The surface that this nanobody covers on riboflavin synthase from Halobacteria has two parts. One is a helical stretch near the C-terminus, lined with valine, leucine and tyrosine side chains. The other is a neighbouring patch of loops, where the N-terminal methionine and aromatic rings lie among exposed backbone groups. All the structures and binding effects that follow are inferred by computation, not observed.

Target sequence: MFTGIVEATGEVVSIEDADEGRRIEVAAPFSADLEGGQSVAISGACLTVEAFDAERFELFLSEETLERTYLDSIAVGDAVNLERALPADGRFDGHFVQGHVDGVGEVTHVEQVGDDWYFGFSLPDSLARYVVEKGSIAVDGISLTVADLRADEFTVAVIPATYDRTTLSEKSIGDPVHLEVDVVAKYVERLTEGYR

Starting nanobody: QVQLQESGGGLVQAGGSLRLSCVASGRSIFFLIMVWFRQAPGKERKFVAAILNESIQYAESVKGRFTISRDNAKNTVHLQMNSLKPEDTAVYYCHSVDLEEGKEYWGKGTQVTVSS

Co-folded model of the target and the binder:
Amino acid sequence: MFTGIVEATGEVVSIEDADEGRRIEVAAPFSADLEGGQSVAISGACLTVEAFDAERFELFLSEETLERTYLDSIAVGDAVNLERALPADGRFDGHFVQGHVDGVGEVTHVEQVGDDWYFGFSLPDSLARYVVEKGSIAVDGISLTVADLRADEFTVAVIPATYDRTTLSEKSIGDPVHLEVDVVAKYVERLTEGYR
Amino acid sequence: QVQLQESGGGLVQAGGSLRLSCVASGRSIFFLIMVWFRQAPGKERKFVAAILNESIQYAESVKGRFTISRDNAKNTVHLQMNSLKPEDTAVYYCHSVDLEEGKEYWGKGTQVTVSS
């Protein structure tokens, strides 16, 4: 499980198709400190470290992962957001992030206002009911607060530290992003449906 | 296996307050969506509030009057109920959903009775 506080960006350095999936290698600054079987969020998608050395680590992307995410479209040289899974007794900042991508949105606008950045993202119809103004959402594994909300779009304000530390600094209008809505909002919606 | 134990129910006059507690065992509440439901006599069970760490949701009928909170050290979730009304009279159930296993658990409930 994750917090949406991105630790570093990594670079995709190898992609190899496999039966029923794909293997990728990612260069990361903390690669030497990994453990086999450890979970790492790759732009908000929770994946298991299969192998690693001091410079890079290897992940397997199942067919389900490739279908649910934009990771089927990544290329060597692409940047990704990295977060290692929390230990059970770890400190908790941000919000609860499972690393289970709920959908893919697109960047709709990017604007710098003063030192801060404003990003707009498209909001798939299937996720709209789970997103509220001032609520939490994970975008490419980054815990962000919804500033403005429309039926088909939401915006976030991004401080310079987050912009510089994450792949947001490399996103352009039309680029995909992983969206994960607040799991409590999903659960409550299902309860309301069951008790209508 | 998760076990849930509610406490803090009782009889209170309208306008009064009660604090419910739900102690979880067998699993850290860090990994559980902790939920309060209530069921009035002859009625269906209705959602009251849910918490997962800092993420909180309330039923519209209790917003501003009820506060859900957690105490990780005691593995306990509380429901502070203020400005109680006779229509808040119900058995209050603690419920949890394990995010890793997808399993759901129910407590046995605690009675809250609000007299006019």
């Amino acid at each position: 499980m994750f917090t949406g506080i991105v630790e570093a960006t990594g670079e995709v350095v190898s992609i190899e198709d496999a039966d029923e999936g794909r293997r990728i290698e990612v260069a990361a600054p903390f690669s030497a400190d990994l453990e086999g079987g450890q979970s790492v969020a790759i732009s908000g998608a929770c994946l298991t470290v299969e192998a690693f050395d001091a410079e890079r680590f290897e992940l397997f992307l199942s067919e389900e992962t490739l279908e649910r995410t934009y990771l089927d479209s990544i290329a060597v040289g692409d940047a990704v957001n990295l977060e290692r899974a929390l230990p059970a007794d770890g400190r908790f900042d941000g919000h609860f992030v499972q690393g289970h991508v709920d959908g893919v949105g697109e960047v709709t606008h990017v604007e710098q206002v003063g030192d801060d950045w404003y990003f707009g993202f498209s909001l798939p119809d299937s996720l709209a009911r789970y997103v509220v103004e001032k609520g939490s959402i994970a975008v490419d594994g980054i815990s962000l607060t919804v500033a403005d909300l429309r039926a088909d779009e939401f915006t976030v304000a991004v401080i310079p530290a987050t912009y510089d530390r994450t792949t947001l600094s490399e996103k352009s209008i039309g680029d995909p992003v992983h969206l994960e809505v607040d799991v409590v909002a999903k659960y409550v919606e299902r309860l309301t449906e069951g008790y209508r | 296996q998760v076990q849930l134990q509610e406490s803090g129910g009782g009889l209170v006059q309208a306008g009064g307050s009660l604090r419910l507690s739900c102690v979880a065992s067998g699993r850290s509440i860090f990994f559980l969506i902790m939920v309060w439901f209530r069921q009035a006599p002859g009625k269906e069970r209705k959602f009251v509030a849910a918490i997962l760490n800092e993420s909180i949701q309330y039923a519209e009928s209790v917003k501003g009057r009820f506060t859900i909170s957690r105490d990780n050290a005691k593995n306990t979730v509380h429901l502070q109920m203020n400005s109680l009304k006779p229509e808040d009279t119900a058995v209050y159930y603690c419920h949890s959903v394990d995010l890793e296993e997808g399993k759901e658990y129910w407590g046995k409930g605690t009675q809250v009775t609000v007299s006019s």

Residues are numbered sequentially along each chain, without an antibody numbering scheme. At the start, the binder's F30, F31 and N53 lie against the loops, while its I33, V35, F37, F47, Q57 and V97 rest on the helical stretch. Binder L52 and L99 bridge both parts, and S55 and H95 hydrogen-bond to the target's D182 and Y187, respectively. Each round makes changes to the baseline, the best design so far, and is compared with it.

We begin with L52F/L99H, which is predicted to underperform the baseline. Originally, binder L52 sits against target F96 and V184, and binder L99 against F96 and V183. The variant cannot be placed reliably on the target, so we have no new contacts to read. Extra bulk at 52 or polarity at 99 could each disturb this hydrophobic patch.

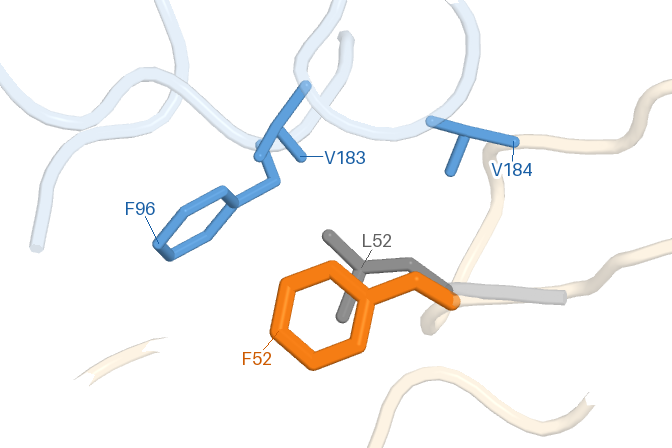
L52F near target F96, V183 and V184, with the old side chain gray, the new one orange and target residues blue. Here and below, any dashes link polar atoms that lie close in one sampled model; a bond that most other predictions lack is treated as absent in the text.

Modelled with the target, F30R/N53H is seemingly a stronger binder, and it becomes the baseline. In CDR1, the phenylalanine's contact with target M1 and F92 gives way to an arginine hydrogen bond with the backbone of G90. In CDR2, histidine lies against target F92, as asparagine did. Arginine suits a loop with accessible carbonyls, but we cannot divide the credit between the changes.

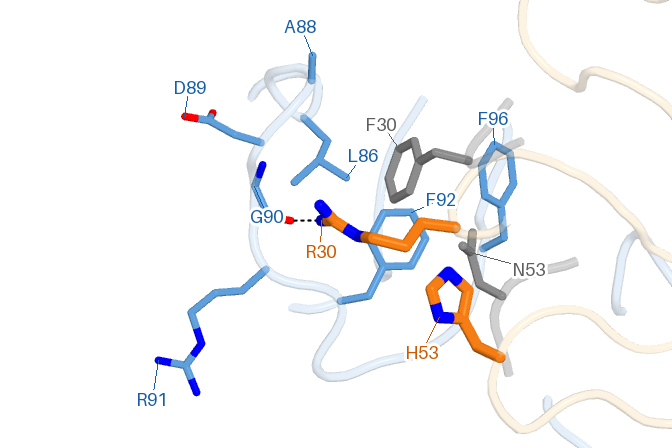
F30R/N53H beside the target loop containing A88, G90 and F92.

With L52R, predicted engagement fades sharply. The leucine's contacts with target F96 and V184 are replaced by no dependable binding arrangement at all. A likely reason is that a long, charged side chain is costly to bury between nonpolar groups.

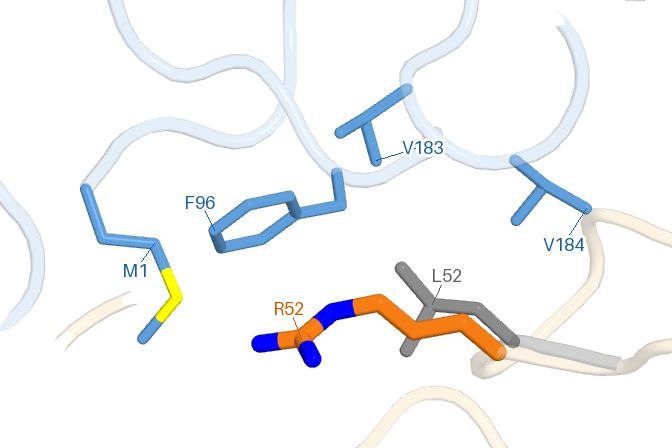
L52R with target F96, V183 and V184.

The A50L complex is predicted to hold less tightly than the baseline. This CDR2 alanine only grazes target V184 and V188, whereas leucine presses against Y187 and V188, and binder E104 gains a salt bridge to target R190. However, binder F47 loses target V188, and Q57 loses V184. The larger side chain seems to make its contacts at its neighbours' expense.

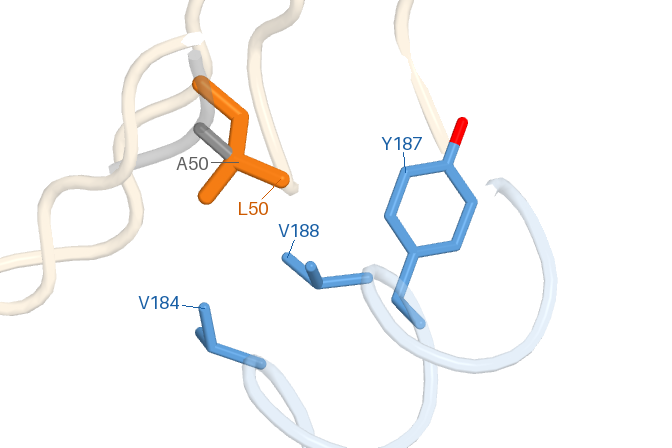
A50L with target V184, Y187 and V188.

R30S/F31M/E100I roughly matches the baseline in the predictions and is not kept. Serine gives up the hydrogen bond to target G90, methionine at 31 retains target M1 but not A88, and position 100 trades a glancing contact with M1 for one with A88. Either these losses matter little or the changes offset one another.

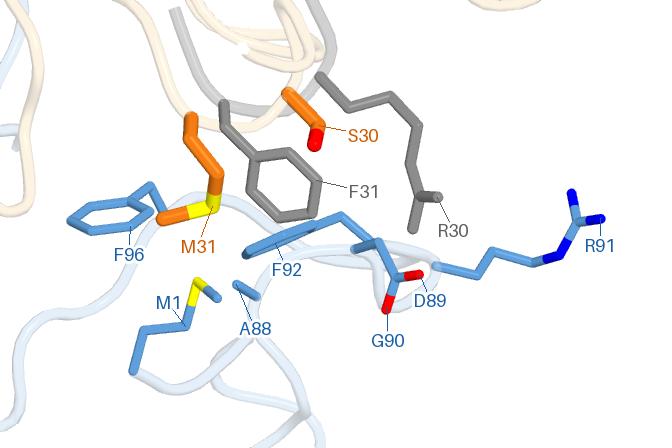
R30S and F31M near target M1, A88, G90 and F92.

Q57E/V97K/L99F appears to be a stronger binder in the model, and all three changes carry forward. Glutamate at 57 keeps target V184 and V188 but loses A185. In CDR3, lysine at 97 lies on target Y187 as valine did, although its charge is unfavourably near R190. Position 99 shifts from target F96 and V183 to V183 and Y187, a plausible setting for an aromatic ring. Elsewhere, binder I33 gains target V184, and H53 hydrogen-bonds to the backbone of G94. The benefit belongs to the set as a whole.

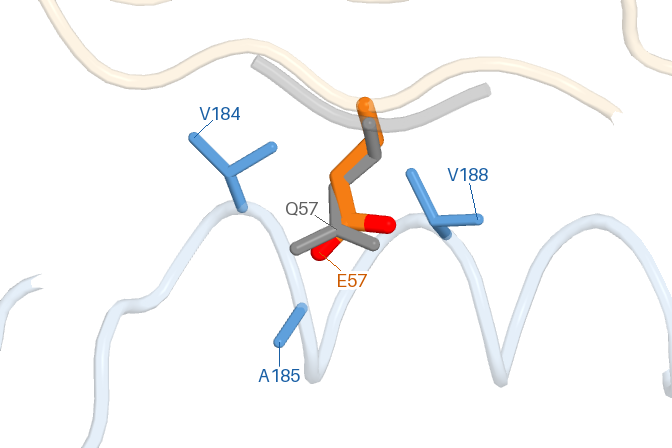
Q57E with target V184, A185 and V188.

I33Y is expected to weaken engagement greatly. The CDR1 isoleucine fits against target V184 and Y187, but with tyrosine no trustworthy complex emerges. There is probably too little room against the helix for a large, rigid ring.

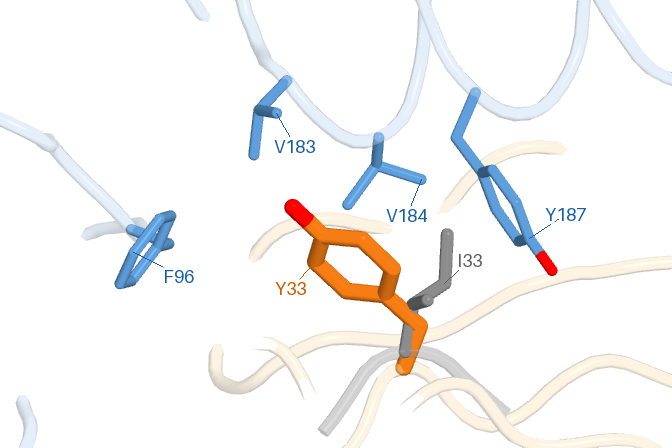
I33Y with target F96, V183, V184 and Y187.

H53Y gives a complex predicted to be looser than the baseline. Histidine both rests on target F92 and hydrogen-bonds to the backbone of F92 and G94. Tyrosine keeps the F92 packing and reaches M1, but loses the hydrogen bonds. This suggests that well-placed ring nitrogens are worth more here than extra surface.

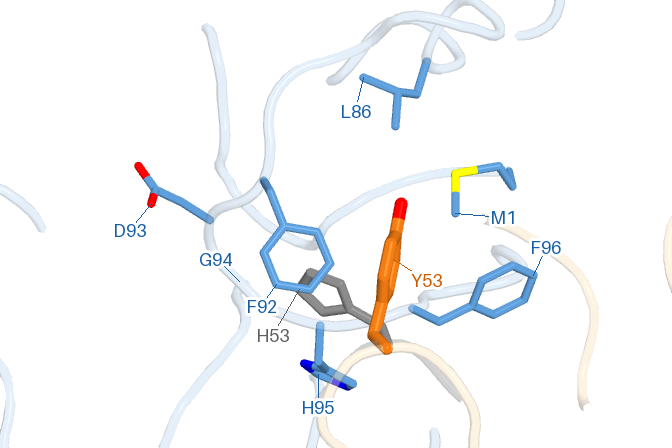
H53Y with target M1, F92 and G94.

R30M/H53N/F99L is computed to underperform the baseline. Methionine cannot make the arginine's hydrogen bonds to the backbone of target A88 and G90, and asparagine loses the histidine's bonds too, leaving both new residues just brushing F92. Leucine at 99 contacts target F96 in place of V183 and Y187. Binder I33 also loses target V184. New contacts, binder E57 with target A185 and a hydrogen bond from E104 to Y187, evidently do not compensate, though no single change can be blamed.

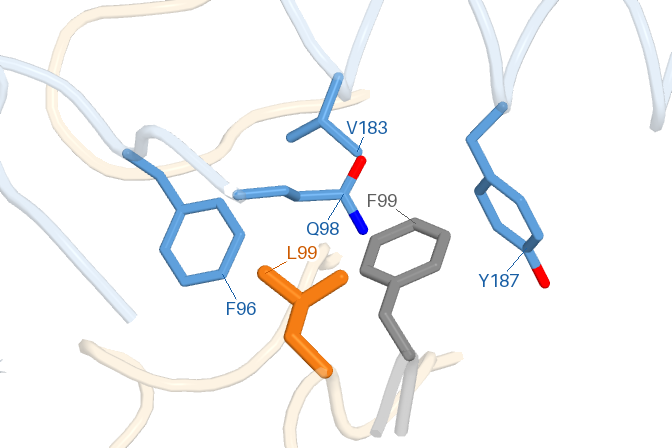
F99L with target F96, V183 and Y187.

In the model, E104W is a far weaker binder. The CDR3 glutamate makes only faint contact with target Y187, yet tryptophan leaves the complex without a credible arrangement. So slight a contact does not explain the loss, although bulk and the removal of a negative charge near target R190 are possible causes.

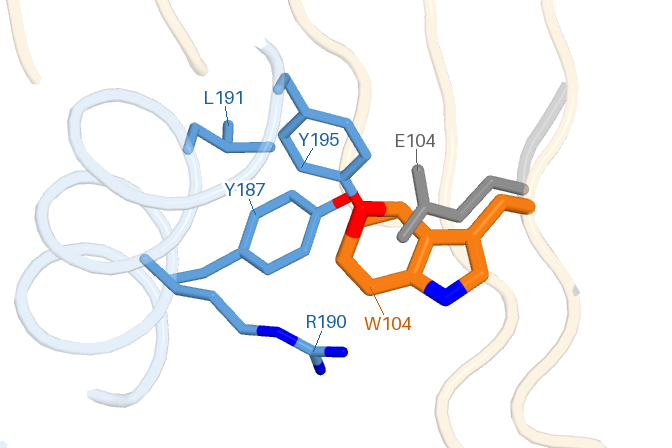
E104W with target Y187, R190, L191 and Y195.

L52Q makes predicted engagement fall steeply. Glutamine touches the same target residues as leucine, F96 and V184, so the difference is presumably chemical. An amide buried there gives up water without finding hydrogen-bond partners. Occupying a site is not the same as suiting it.

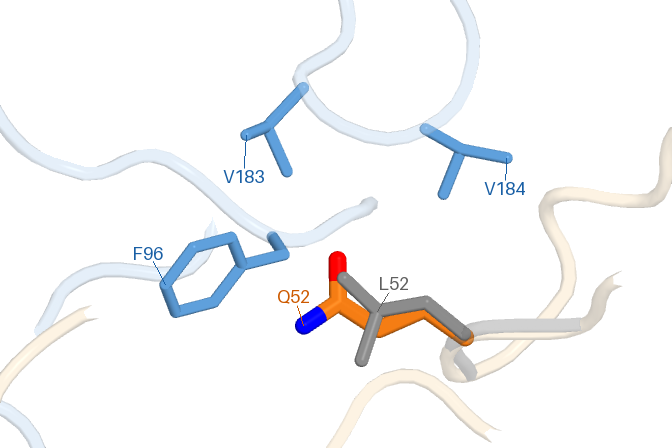
L52Q with target F96, V183 and V184.

The F31Q complex is expected to bind less tightly than the baseline. Phenylalanine now spans target M1, L86 and F92, while glutamine keeps only M1, and binder H53 loses its hydrogen bond to the F92 backbone. A polar side chain seems a poor partner for this nonpolar cluster.

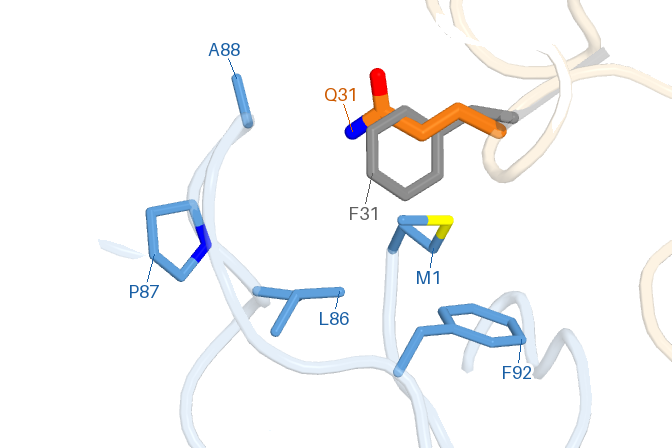
F31Q with target M1, L86 and F92.

F31N/L52F falls far short of the baseline in the predictions. Asparagine likewise retains only target M1. Phenylalanine at 52 adds target V183 to F96 and V184, and binder W106 gains target Y195, but binder H53 loses its bonds to both F92 and G94. Polarity at 31 and crowding at 52 may both contribute.

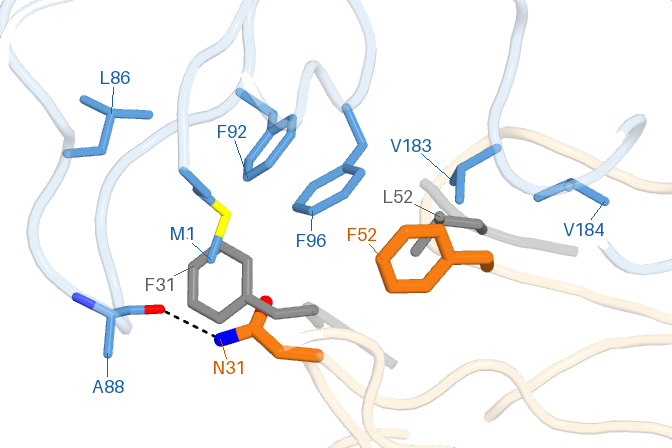
F31N/L52F with target M1, L86, F92, F96, V183 and V184.

S55G is seemingly a weaker binder when modelled. The CDR2 serine hydrogen-bonds to target D182 and sits against V184, whereas glycine scarcely reaches either. Losing the hydroxyl is the simplest explanation, and added loop flexibility may also cost something.

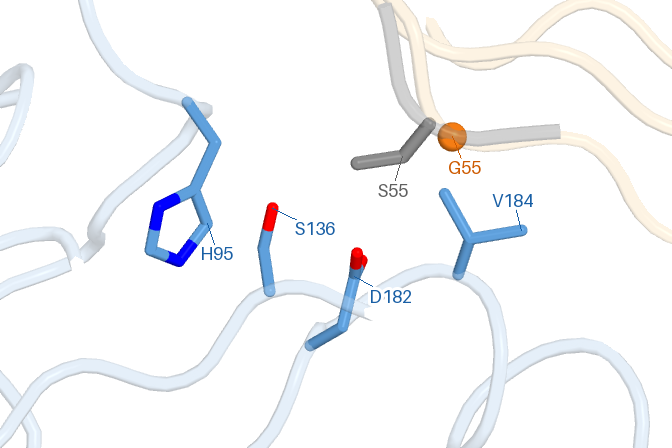
S55G with target D182 and V184.

With E54I, predicted engagement intensifies, and the change joins the baseline. The CDR2 glutamate has no lasting contact with the target, while isoleucine settles against the target's H95. A branched hydrocarbon can cover a histidine ring, so it plausibly extends the interface from a previously unused position.

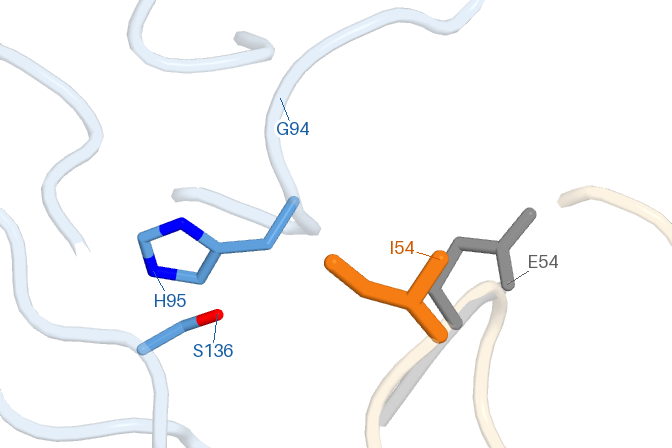
E54I with target G94, H95 and S136.

I33M/A50G is predicted to bind less tightly than the baseline. Methionine keeps the isoleucine's partners, target V184 and Y187, while glycine loses the alanine's light touch on V184 and V188. Binder K97 is no longer close to target R190, but that relief is not enough. A more flexible side chain at 33 or a gap at 50 could be responsible.

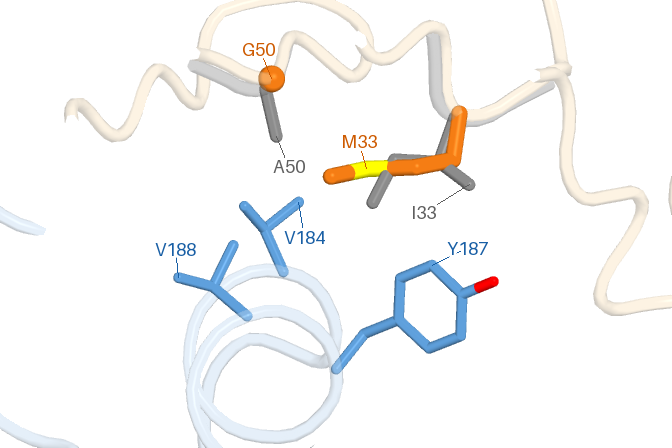
I33M/A50G with target V184, Y187 and V188.

F31L is computed to be about level with the baseline and is not adopted. Phenylalanine touches target M1, L86, A88 and F92, and leucine keeps M1 and F92. Set beside the glutamine result, this suggests that hydrophobic character matters more at 31 than an aromatic ring.

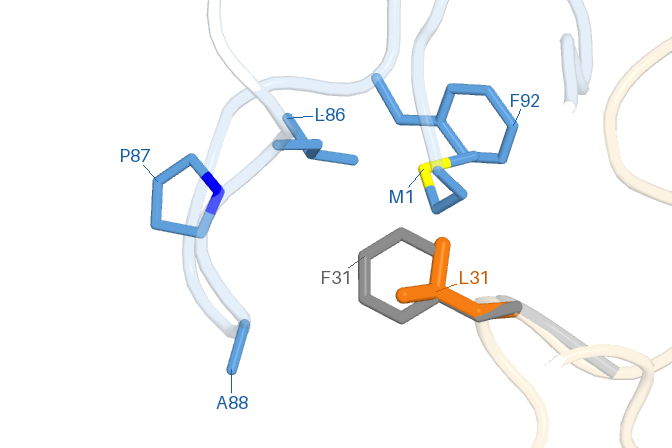
F31L with target M1, L86, A88 and F92.

L32M looks like a stronger binder in the model, and it is kept. Neither leucine nor methionine at this CDR1 position makes sustained contact with the target, so the contacts do not explain the gain. An effect on the loop's shape is possible, but only a guess.

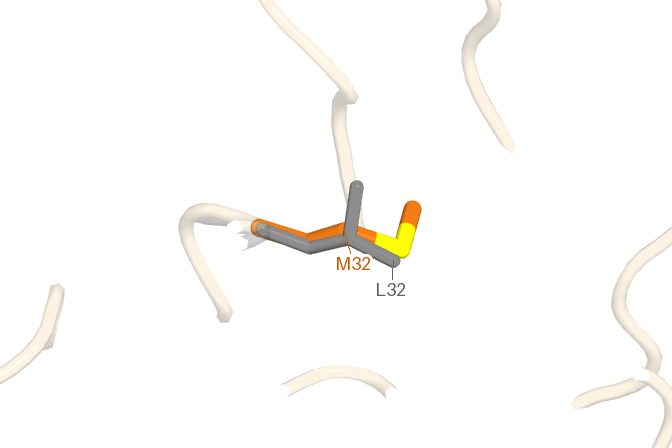
L32M, with no target residue close enough to be drawn.

The best design overall carries F30R/L32M/N53H/E54I/Q57E/V97K/L99F. It is predicted to bind far better than the starting nanobody, and its interface is modelled with confidence.

Final nanobody: QVQLQESGGGLVQAGGSLRLSCVASGRSIRFMIMVWFRQAPGKERKFVAAILHISIEYAESVKGRFTISRDNAKNTVHLQMNSLKPEDTAVYYCHSKDFEEGKEYWGKGTQVTVSS

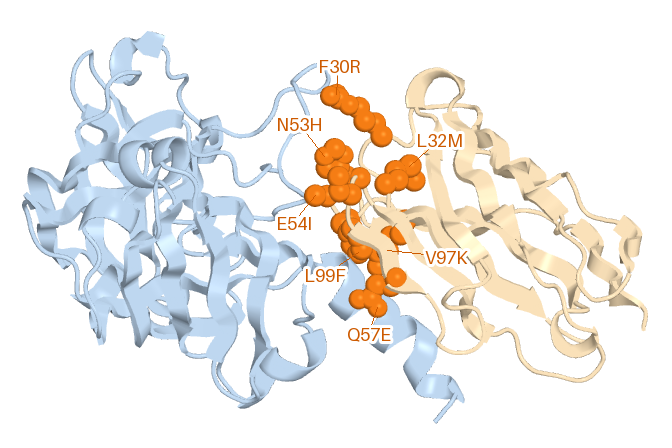
The whole final complex, with the target pale blue, the binder pale orange and side chains that differ from the start as orange spheres.

What does this target want from a binder? The predictions favour a closely fitted hydrophobic centre over target F96, V184, Y187 and V188, with leucine at binder position 52, isoleucine at 33 and a small alanine at 50. Binder F99 adjoins this centre, though it arrived with other changes, and framework V35, F37 and F47 continue the cover along the helix. On the loops, the predictions favour phenylalanine or leucine at 31, against target M1 and F92, and isoleucine at 54, against target H95.

Around these, they favour specific polar partners: binder H53 for the backbone of target F92 and G94, S55 for D182, and E104, which forms a salt bridge with R190 in the final model. Binder R30 also bonds to the loop backbone, but a variant without it scores about as well. Methionine is preferred at 32 for reasons that remain unclear.

The predictions argue against charged or polar side chains at 52, amides at 31, large rings at 33 and 104, and leucine at 50. They also discourage trading the hydrogen bonds at 53 and 55 for more surface or a smaller residue. On this target, an added contact seems to help mainly when the existing fit survives it.